# Side-chain substitutions in a minibinder against a clostridial OmpR/PhoB-type domain

The target is an OmpR/PhoB-type domain-containing protein from Clostridia.

Target sequence: MIEEVKLVIGMAVLQYGNLRIDPNQRRVYVNEQVVELTTMEFNILYYLALHPGWTFTREQLYRYAMPDDFASGLESVTSRIYKIRKKLNINAIQTVHGYGYRFEK

Starting binder sequence: MSRRLRRLRRLRRKRESKLRFHIDYYSDLIGKLARARREGDPRAYDSTLGDIDDAIEDIKSLLAALREVERQIEEEERRLRRAAQ

Every structure described here, and every gain, loss or lack of change in binding, is computed rather than measured.

## Round 1: Lys18 to Tyr

For Lys18 to Tyr, in the binder's first helix, the predicted change in binding is a large decrease. The lysine forms a hydrogen bond with target Ser72 and a salt bridge with target Glu75, whereas the variant has no reliable placement on the target. A neutral ring presumably cannot replace that charge pairing. The starting design remains the current lead.

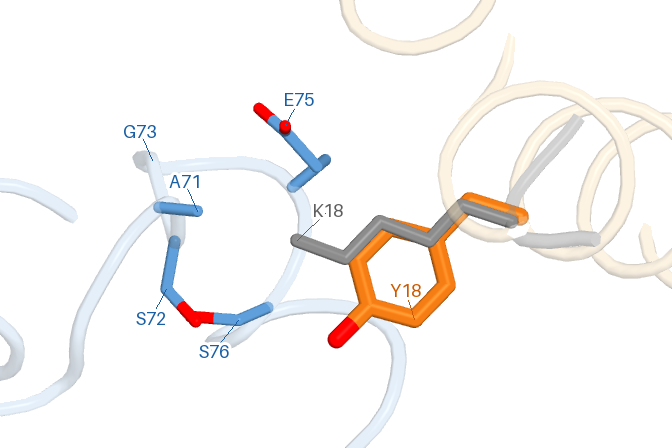
Binder Lys18 to Tyr, with the old side chain gray, the new one orange and target residues, including Ser72 and Glu75, blue. These views use one predicted model apiece and draw its polar contacts as dashes; the discussion ignores those that don't recur across predictions.

## Round 2: Lys14 to Ser

The Lys14 to Ser variant is predicted to bind far less avidly than the current lead. This first-helix lysine only grazes target Ser72, yet with serine the binding arrangement becomes uncertain. So slight a contact does not explain the loss.

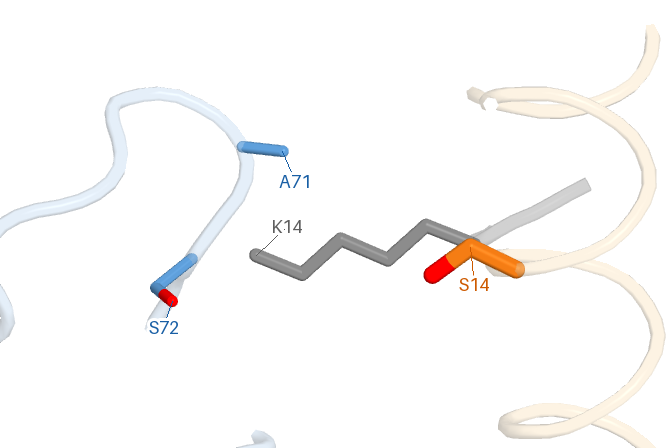
Binder Lys14 to Ser, beside target Ala71 and Ser72.

## Round 3: His22 to Phe

With His22 to Phe, modelled binding deteriorates. From the first helix, histidine hydrogen-bonds to the backbone of target Glu75. Phenylalanine touches target Glu75, Thr78 and Ser79 but cannot make that bond, which suggests that polar pairing matters more here than coverage. Binder Lys18 also loses its packing against target Glu75, and binder Asp54 its hydrogen bond to target Tyr101.

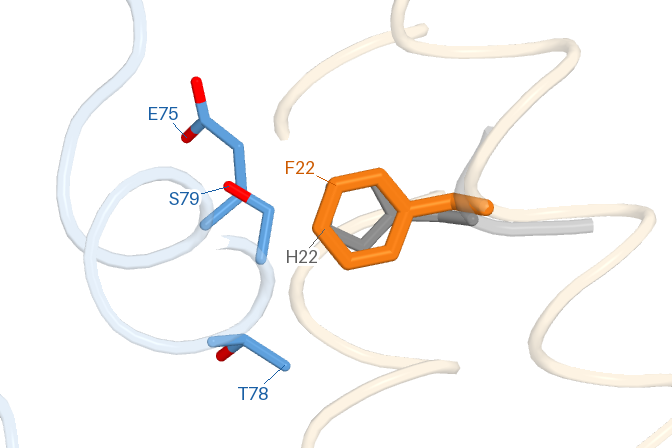
Binder His22 to Phe, with target Glu75, Thr78 and Ser79.

## Round 4: Gly50 to Ser

Gly50 to Ser, in the second helix, is expected to weaken the complex greatly. Glycine lightly brushes target Thr95 and His97, and the serine variant cannot be placed with confidence. The helix may pass too close to the target to admit even a small side chain.

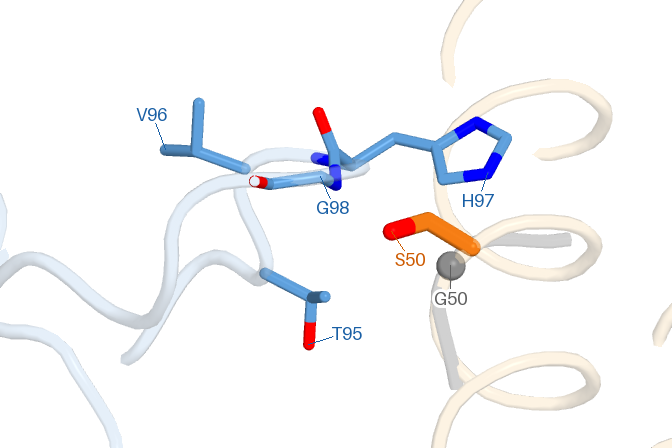
Binder Gly50 to Ser, overlaid on the earlier design's pose, near target Thr95 and His97.

## Round 5: Lys14 to Gln and Phe21 to Tyr

For Lys14 to Gln together with Phe21 to Tyr, the computed effect is a large decrease in binding. Binder Lys14 skims target Ser72, while binder Phe21, also in the first helix, rests against target Ser79 and Tyr82. The variant has no dependable binding geometry, and this round cannot apportion the loss between the substitutions.

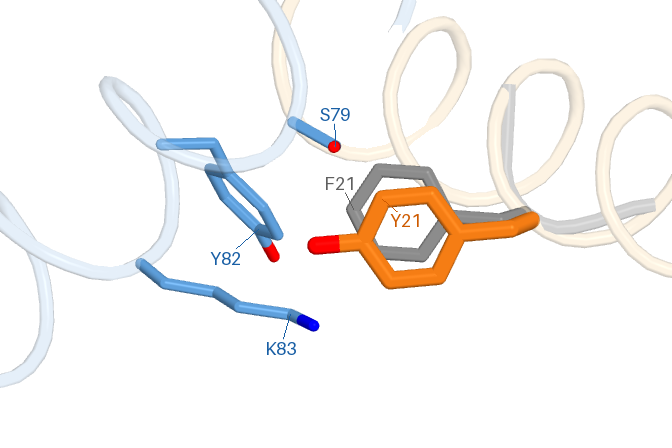
Binder Phe21 to Tyr, with target Ser79, Tyr82 and Lys83.

## Round 6: Leu49 to Thr

The Leu49 to Thr variant is predicted to bind less tightly than the current lead. Either side chain meets target His97 from the second helix, although the shorter, more polar threonine may cover its ring less well. The hydrogen bond between binder Asp54 and target Tyr101 also disappears.

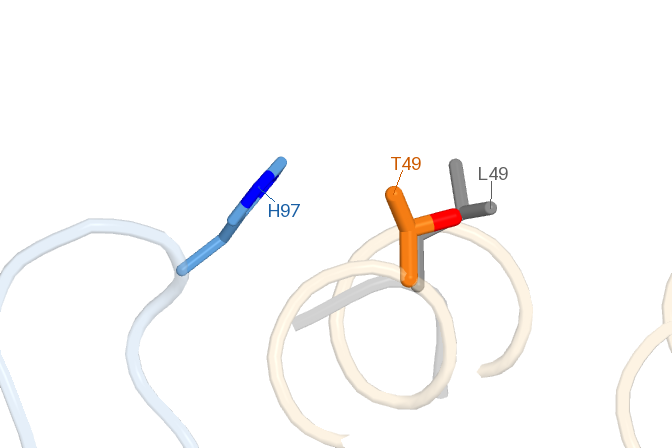
Binder Leu49 to Thr, beside target His97.

## Round 7: Lys18 to Asn

With Lys18 to Asn, predicted binding declines. Asparagine hardly reaches target Glu75, giving up both that salt bridge and the hydrogen bond to target Ser72. Binder Asp58 now lies near the like charge of target Glu75, so lysine may help offset an acidic cluster. A new hydrogen bond between binder Asp28 and target Tyr82 apparently does not compensate.

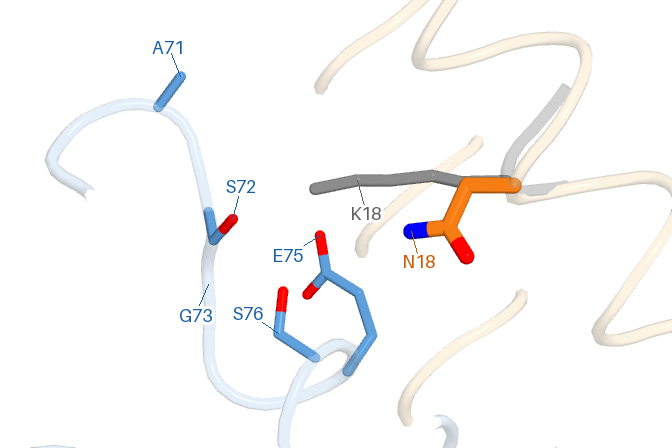
Binder Lys18 to Asn, near target Ser72, Glu75 and Ser76.

## Round 8: Asp28 to Glu

Asp28 to Glu is expected to strengthen the complex. In the current lead, this first-helix aspartate makes no lasting contact with the target. Glutamate lies against target Tyr82 and hydrogen-bonds to it, probably because the extra methylene brings the carboxylate within easy reach of the hydroxyl. This variant becomes the current lead.

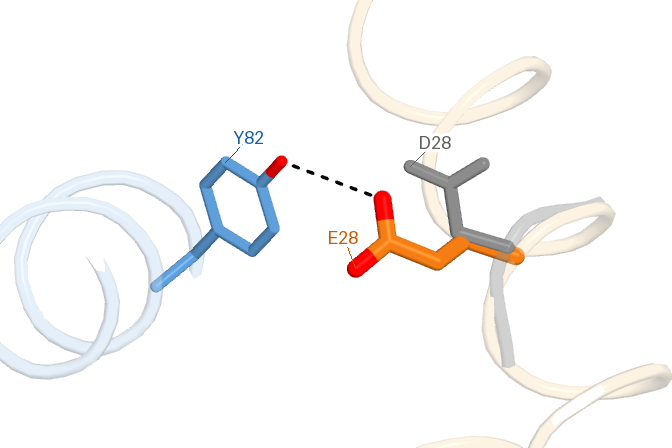
Binder Asp28 to Glu, beside target Tyr82.

## Round 9: Phe21 to Met

The predicted result of Phe21 to Met is a large decrease in binding. Phenylalanine sits against target Ser79 and Tyr82, but methionine leaves the complex poorly defined. A flexible chain may be a poor substitute for a flat, rigid ring on this target helix, even though both are hydrophobic.

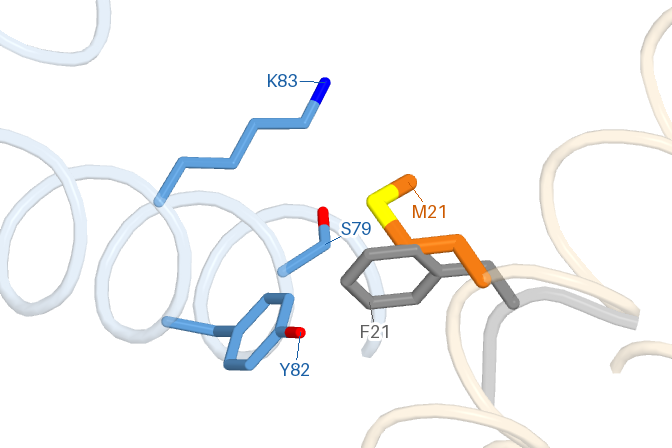
Binder Phe21 to Met, with target Ser79, Tyr82 and Lys83.

## Round 10: Lys18 to Tyr

The Lys18 to Tyr variant, now carrying Glu28, is predicted to bind far less avidly than the current lead. Tyrosine still leans on target Glu75, but lacks the salt bridge and the hydrogen bond to target Ser72. Binder Asp58 approaches the like-charged target Glu75, and binder Glu57 loses its salt bridge with target Arg58. Packing alone seems insufficient here.

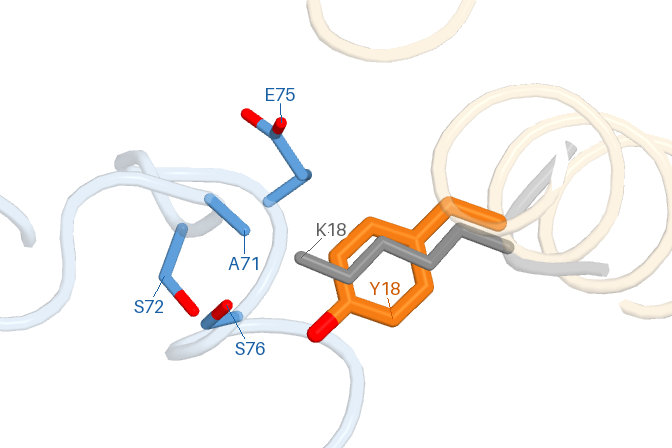
Binder Lys18 to Tyr, with target Ala71, Ser72, Glu75 and Ser76.

## Round 11: Lys14 to Ser

When Lys14 to Ser is made in the current lead, modelled binding deteriorates. Lysine's glancing contacts with target Asp69 and Ser72 vanish, as does the hydrogen bond from binder Lys18 to target Ser72. The long, positive side chain may help hold this part of the binder beside the target's acidic loop.

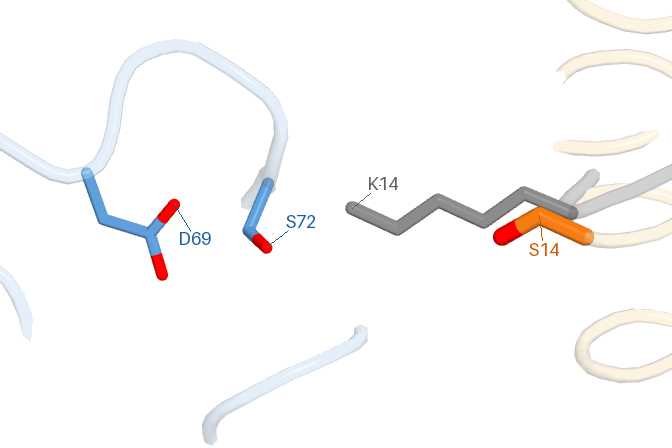
Binder Lys14 to Ser, near target Asp69 and Ser72.

## Round 12: Glu28 to Arg and Arg43 to Met

Glu28 to Arg and Arg43 to Met together are expected to weaken the complex greatly. Binder Arg28 loses glutamate's hydrogen bond and merely brushes target Tyr82. In the second helix, binder Arg43 hydrogen-bonds to target Gln94 and pairs with target Glu104, though near the like charge of target Arg102; methionine only grazes target Gln94.

Binder Phe21 gains contact with target Lys83, but the lost polar bonds probably outweigh this. Either substitution, or both, could be responsible.

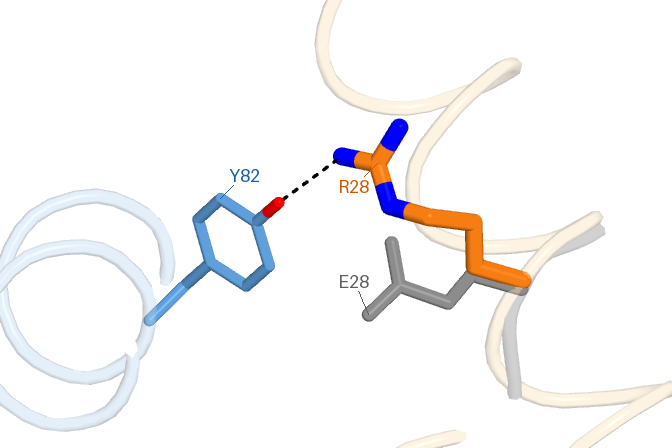
Binder Glu28 to Arg, beside target Tyr82.

## Round 13: Phe21 to Tyr

For Phe21 to Tyr alone, the computed change in binding is a large decrease. The fit against target Ser79 and Tyr82 gives way to an uncertain placement, perhaps because the added hydroxyl finds neither room nor a partner. This substitution could by itself account for round 5.

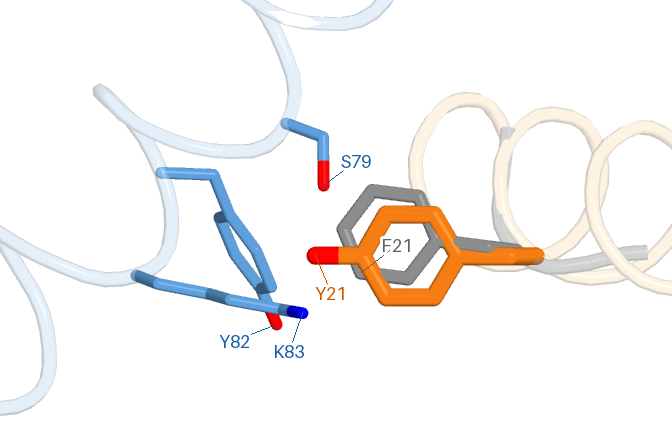
Binder Phe21 to Tyr, near target Ser79, Tyr82 and Lys83.

## Round 14: Asp51 to Tyr

The Asp51 to Tyr variant is predicted to bind much more weakly than the current lead. This second-helix aspartate forms a salt bridge with target Arg85 and nestles against target Thr95, hydrogen-bonding to it. With tyrosine no convincing complex emerges, plausibly through lost charge, added bulk or both.

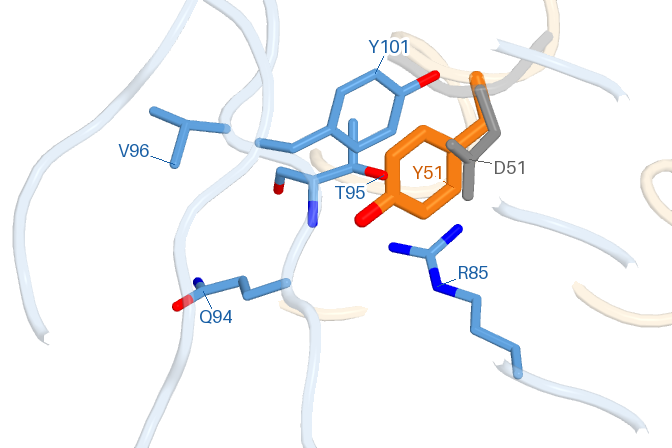
Binder Asp51 to Tyr, overlaid on the earlier design's pose, near target Arg85, Thr95 and Tyr101.

## Round 15: Tyr45 to Glu and Ser47 to Glu

With Tyr45 to Glu and Ser47 to Glu, both in the second helix, predicted binding improves. Binder Glu47 keeps serine's hydrogen bond to the backbone of target Thr95, lies along target Gln94 and Thr95, and adds a salt bridge with target Arg85. Position 45 has no persistent target contact before or after, so Glu47 is the likelier contributor, though neither is tested alone.

Elsewhere, binder Phe21 gains contact with target Lys83, binder Arg43 no longer sits close to the like-charged target Arg102, and binder Leu49 leaves target His97. Both substitutions join the current lead.

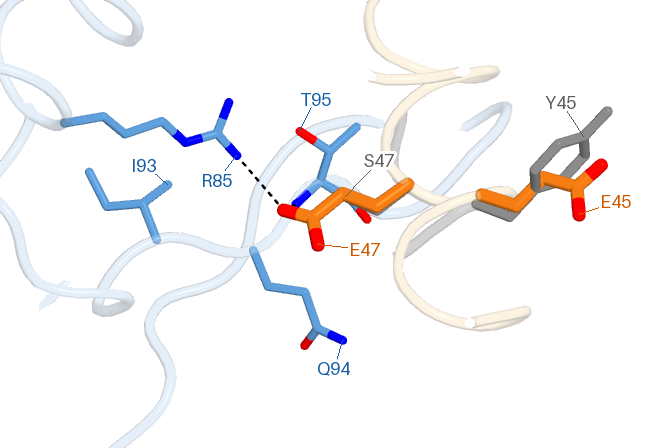
Binder Ser47 to Glu and Tyr45 to Glu, with target Arg85, Gln94 and Thr95.

## Round 16: Asp51 to Ala and Glu57 to Trp

Asp51 to Ala combined with Glu57 to Trp is expected to weaken the complex severely. These second-helix acids form salt bridges with target Arg85 and Arg58, respectively, and the variant cannot be positioned reliably. Lost charge pairing is a plausible cause, but the individual effects are not separated.

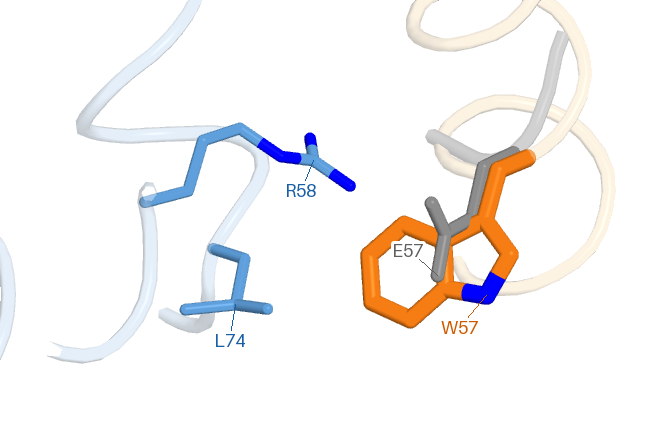
Binder Glu57 to Trp, overlaid on the earlier design's pose, near target Arg58 and Leu74.

## Round 17: Asp54 to Asn

For Asp54 to Asn, in the second helix, the predicted change in binding is an increase. Asparagine stays against target Arg58 and keeps the hydrogen bond to target Tyr101, but gives up the salt bridge with that arginine. The contacts do not explain the gain, though a neutral amide may ease repulsion among the binder's neighbouring acids. The substitution is carried forward.

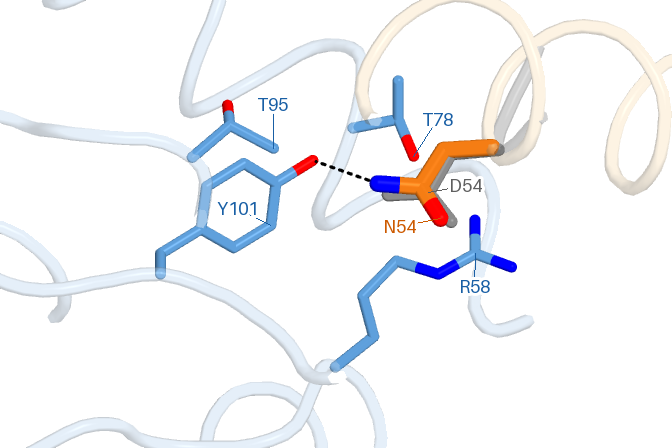
Binder Asp54 to Asn, with target Arg58, Thr78, Thr95 and Tyr101.

## Round 18: Arg20 to Glu

The Arg20 to Glu variant is predicted to bind about as well as the current lead. Neither side chain at this first-helix position steadily engages the target, which may be why charge reversal is tolerated. A salt bridge appears between binder Glu28 and target Lys86 without evident benefit, and the substitution is not retained.

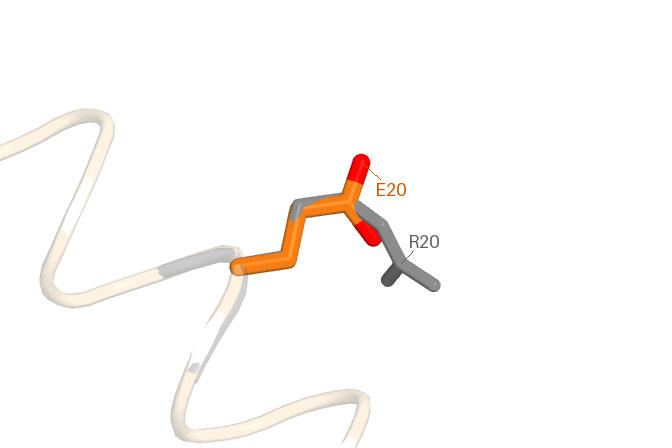
Binder Arg20 to Glu, with no target residue near enough to be drawn.

## The final design and what the predictions favor

The best design is that of round 17, combining Asp28 to Glu, Tyr45 to Glu, Ser47 to Glu and Asp54 to Asn. It is predicted to bind far better than the starting design, and its interface is modelled with confidence.

Final binder sequence: MSRRLRRLRRLRRKRESKLRFHIDYYSELIGKLARARREGDPRAEDETLGDIDNAIEDIKSLLAALREVERQIEEEERRLRRAAQ

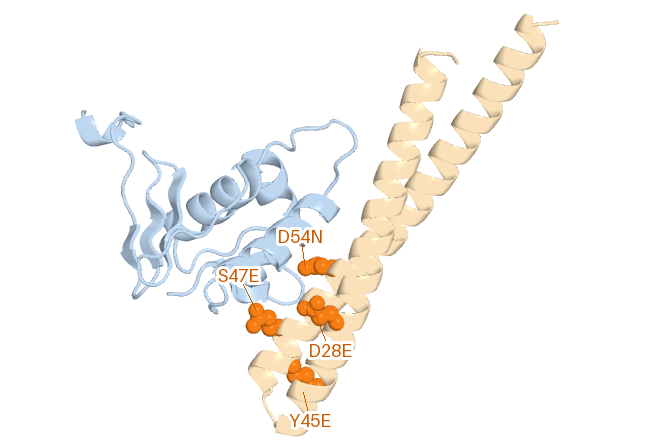
The final complex, with the target pale blue, the binder pale orange and side chains that differ from the start as orange spheres.

On the binder's first helix, the predictions favor lysines at 14 and 18, facing target Asp69 and Glu75, and a hydrogen-bonding histidine at 22. Around target Tyr82 they favor phenylalanine at 21 and the reach of glutamate at 28, alongside binder Tyr25, which is never varied.

On the second helix, they favor acids at 47 and 51 for target Arg85 and Thr95, glycine at 50, and a neutral amide at 54 for target Tyr101. Binder Glu57 and Asp58 pair with target Arg58, and binder Asp46 and Asp53 hydrogen-bond to target His97, although none of these is tested alone.

The predictions disfavor replacing the lysine at 14 or 18 with a neutral residue, altering the ring at 21, substituting threonine at 49, adding a side chain at 50, and trading well-placed polar bonds for aromatic bulk.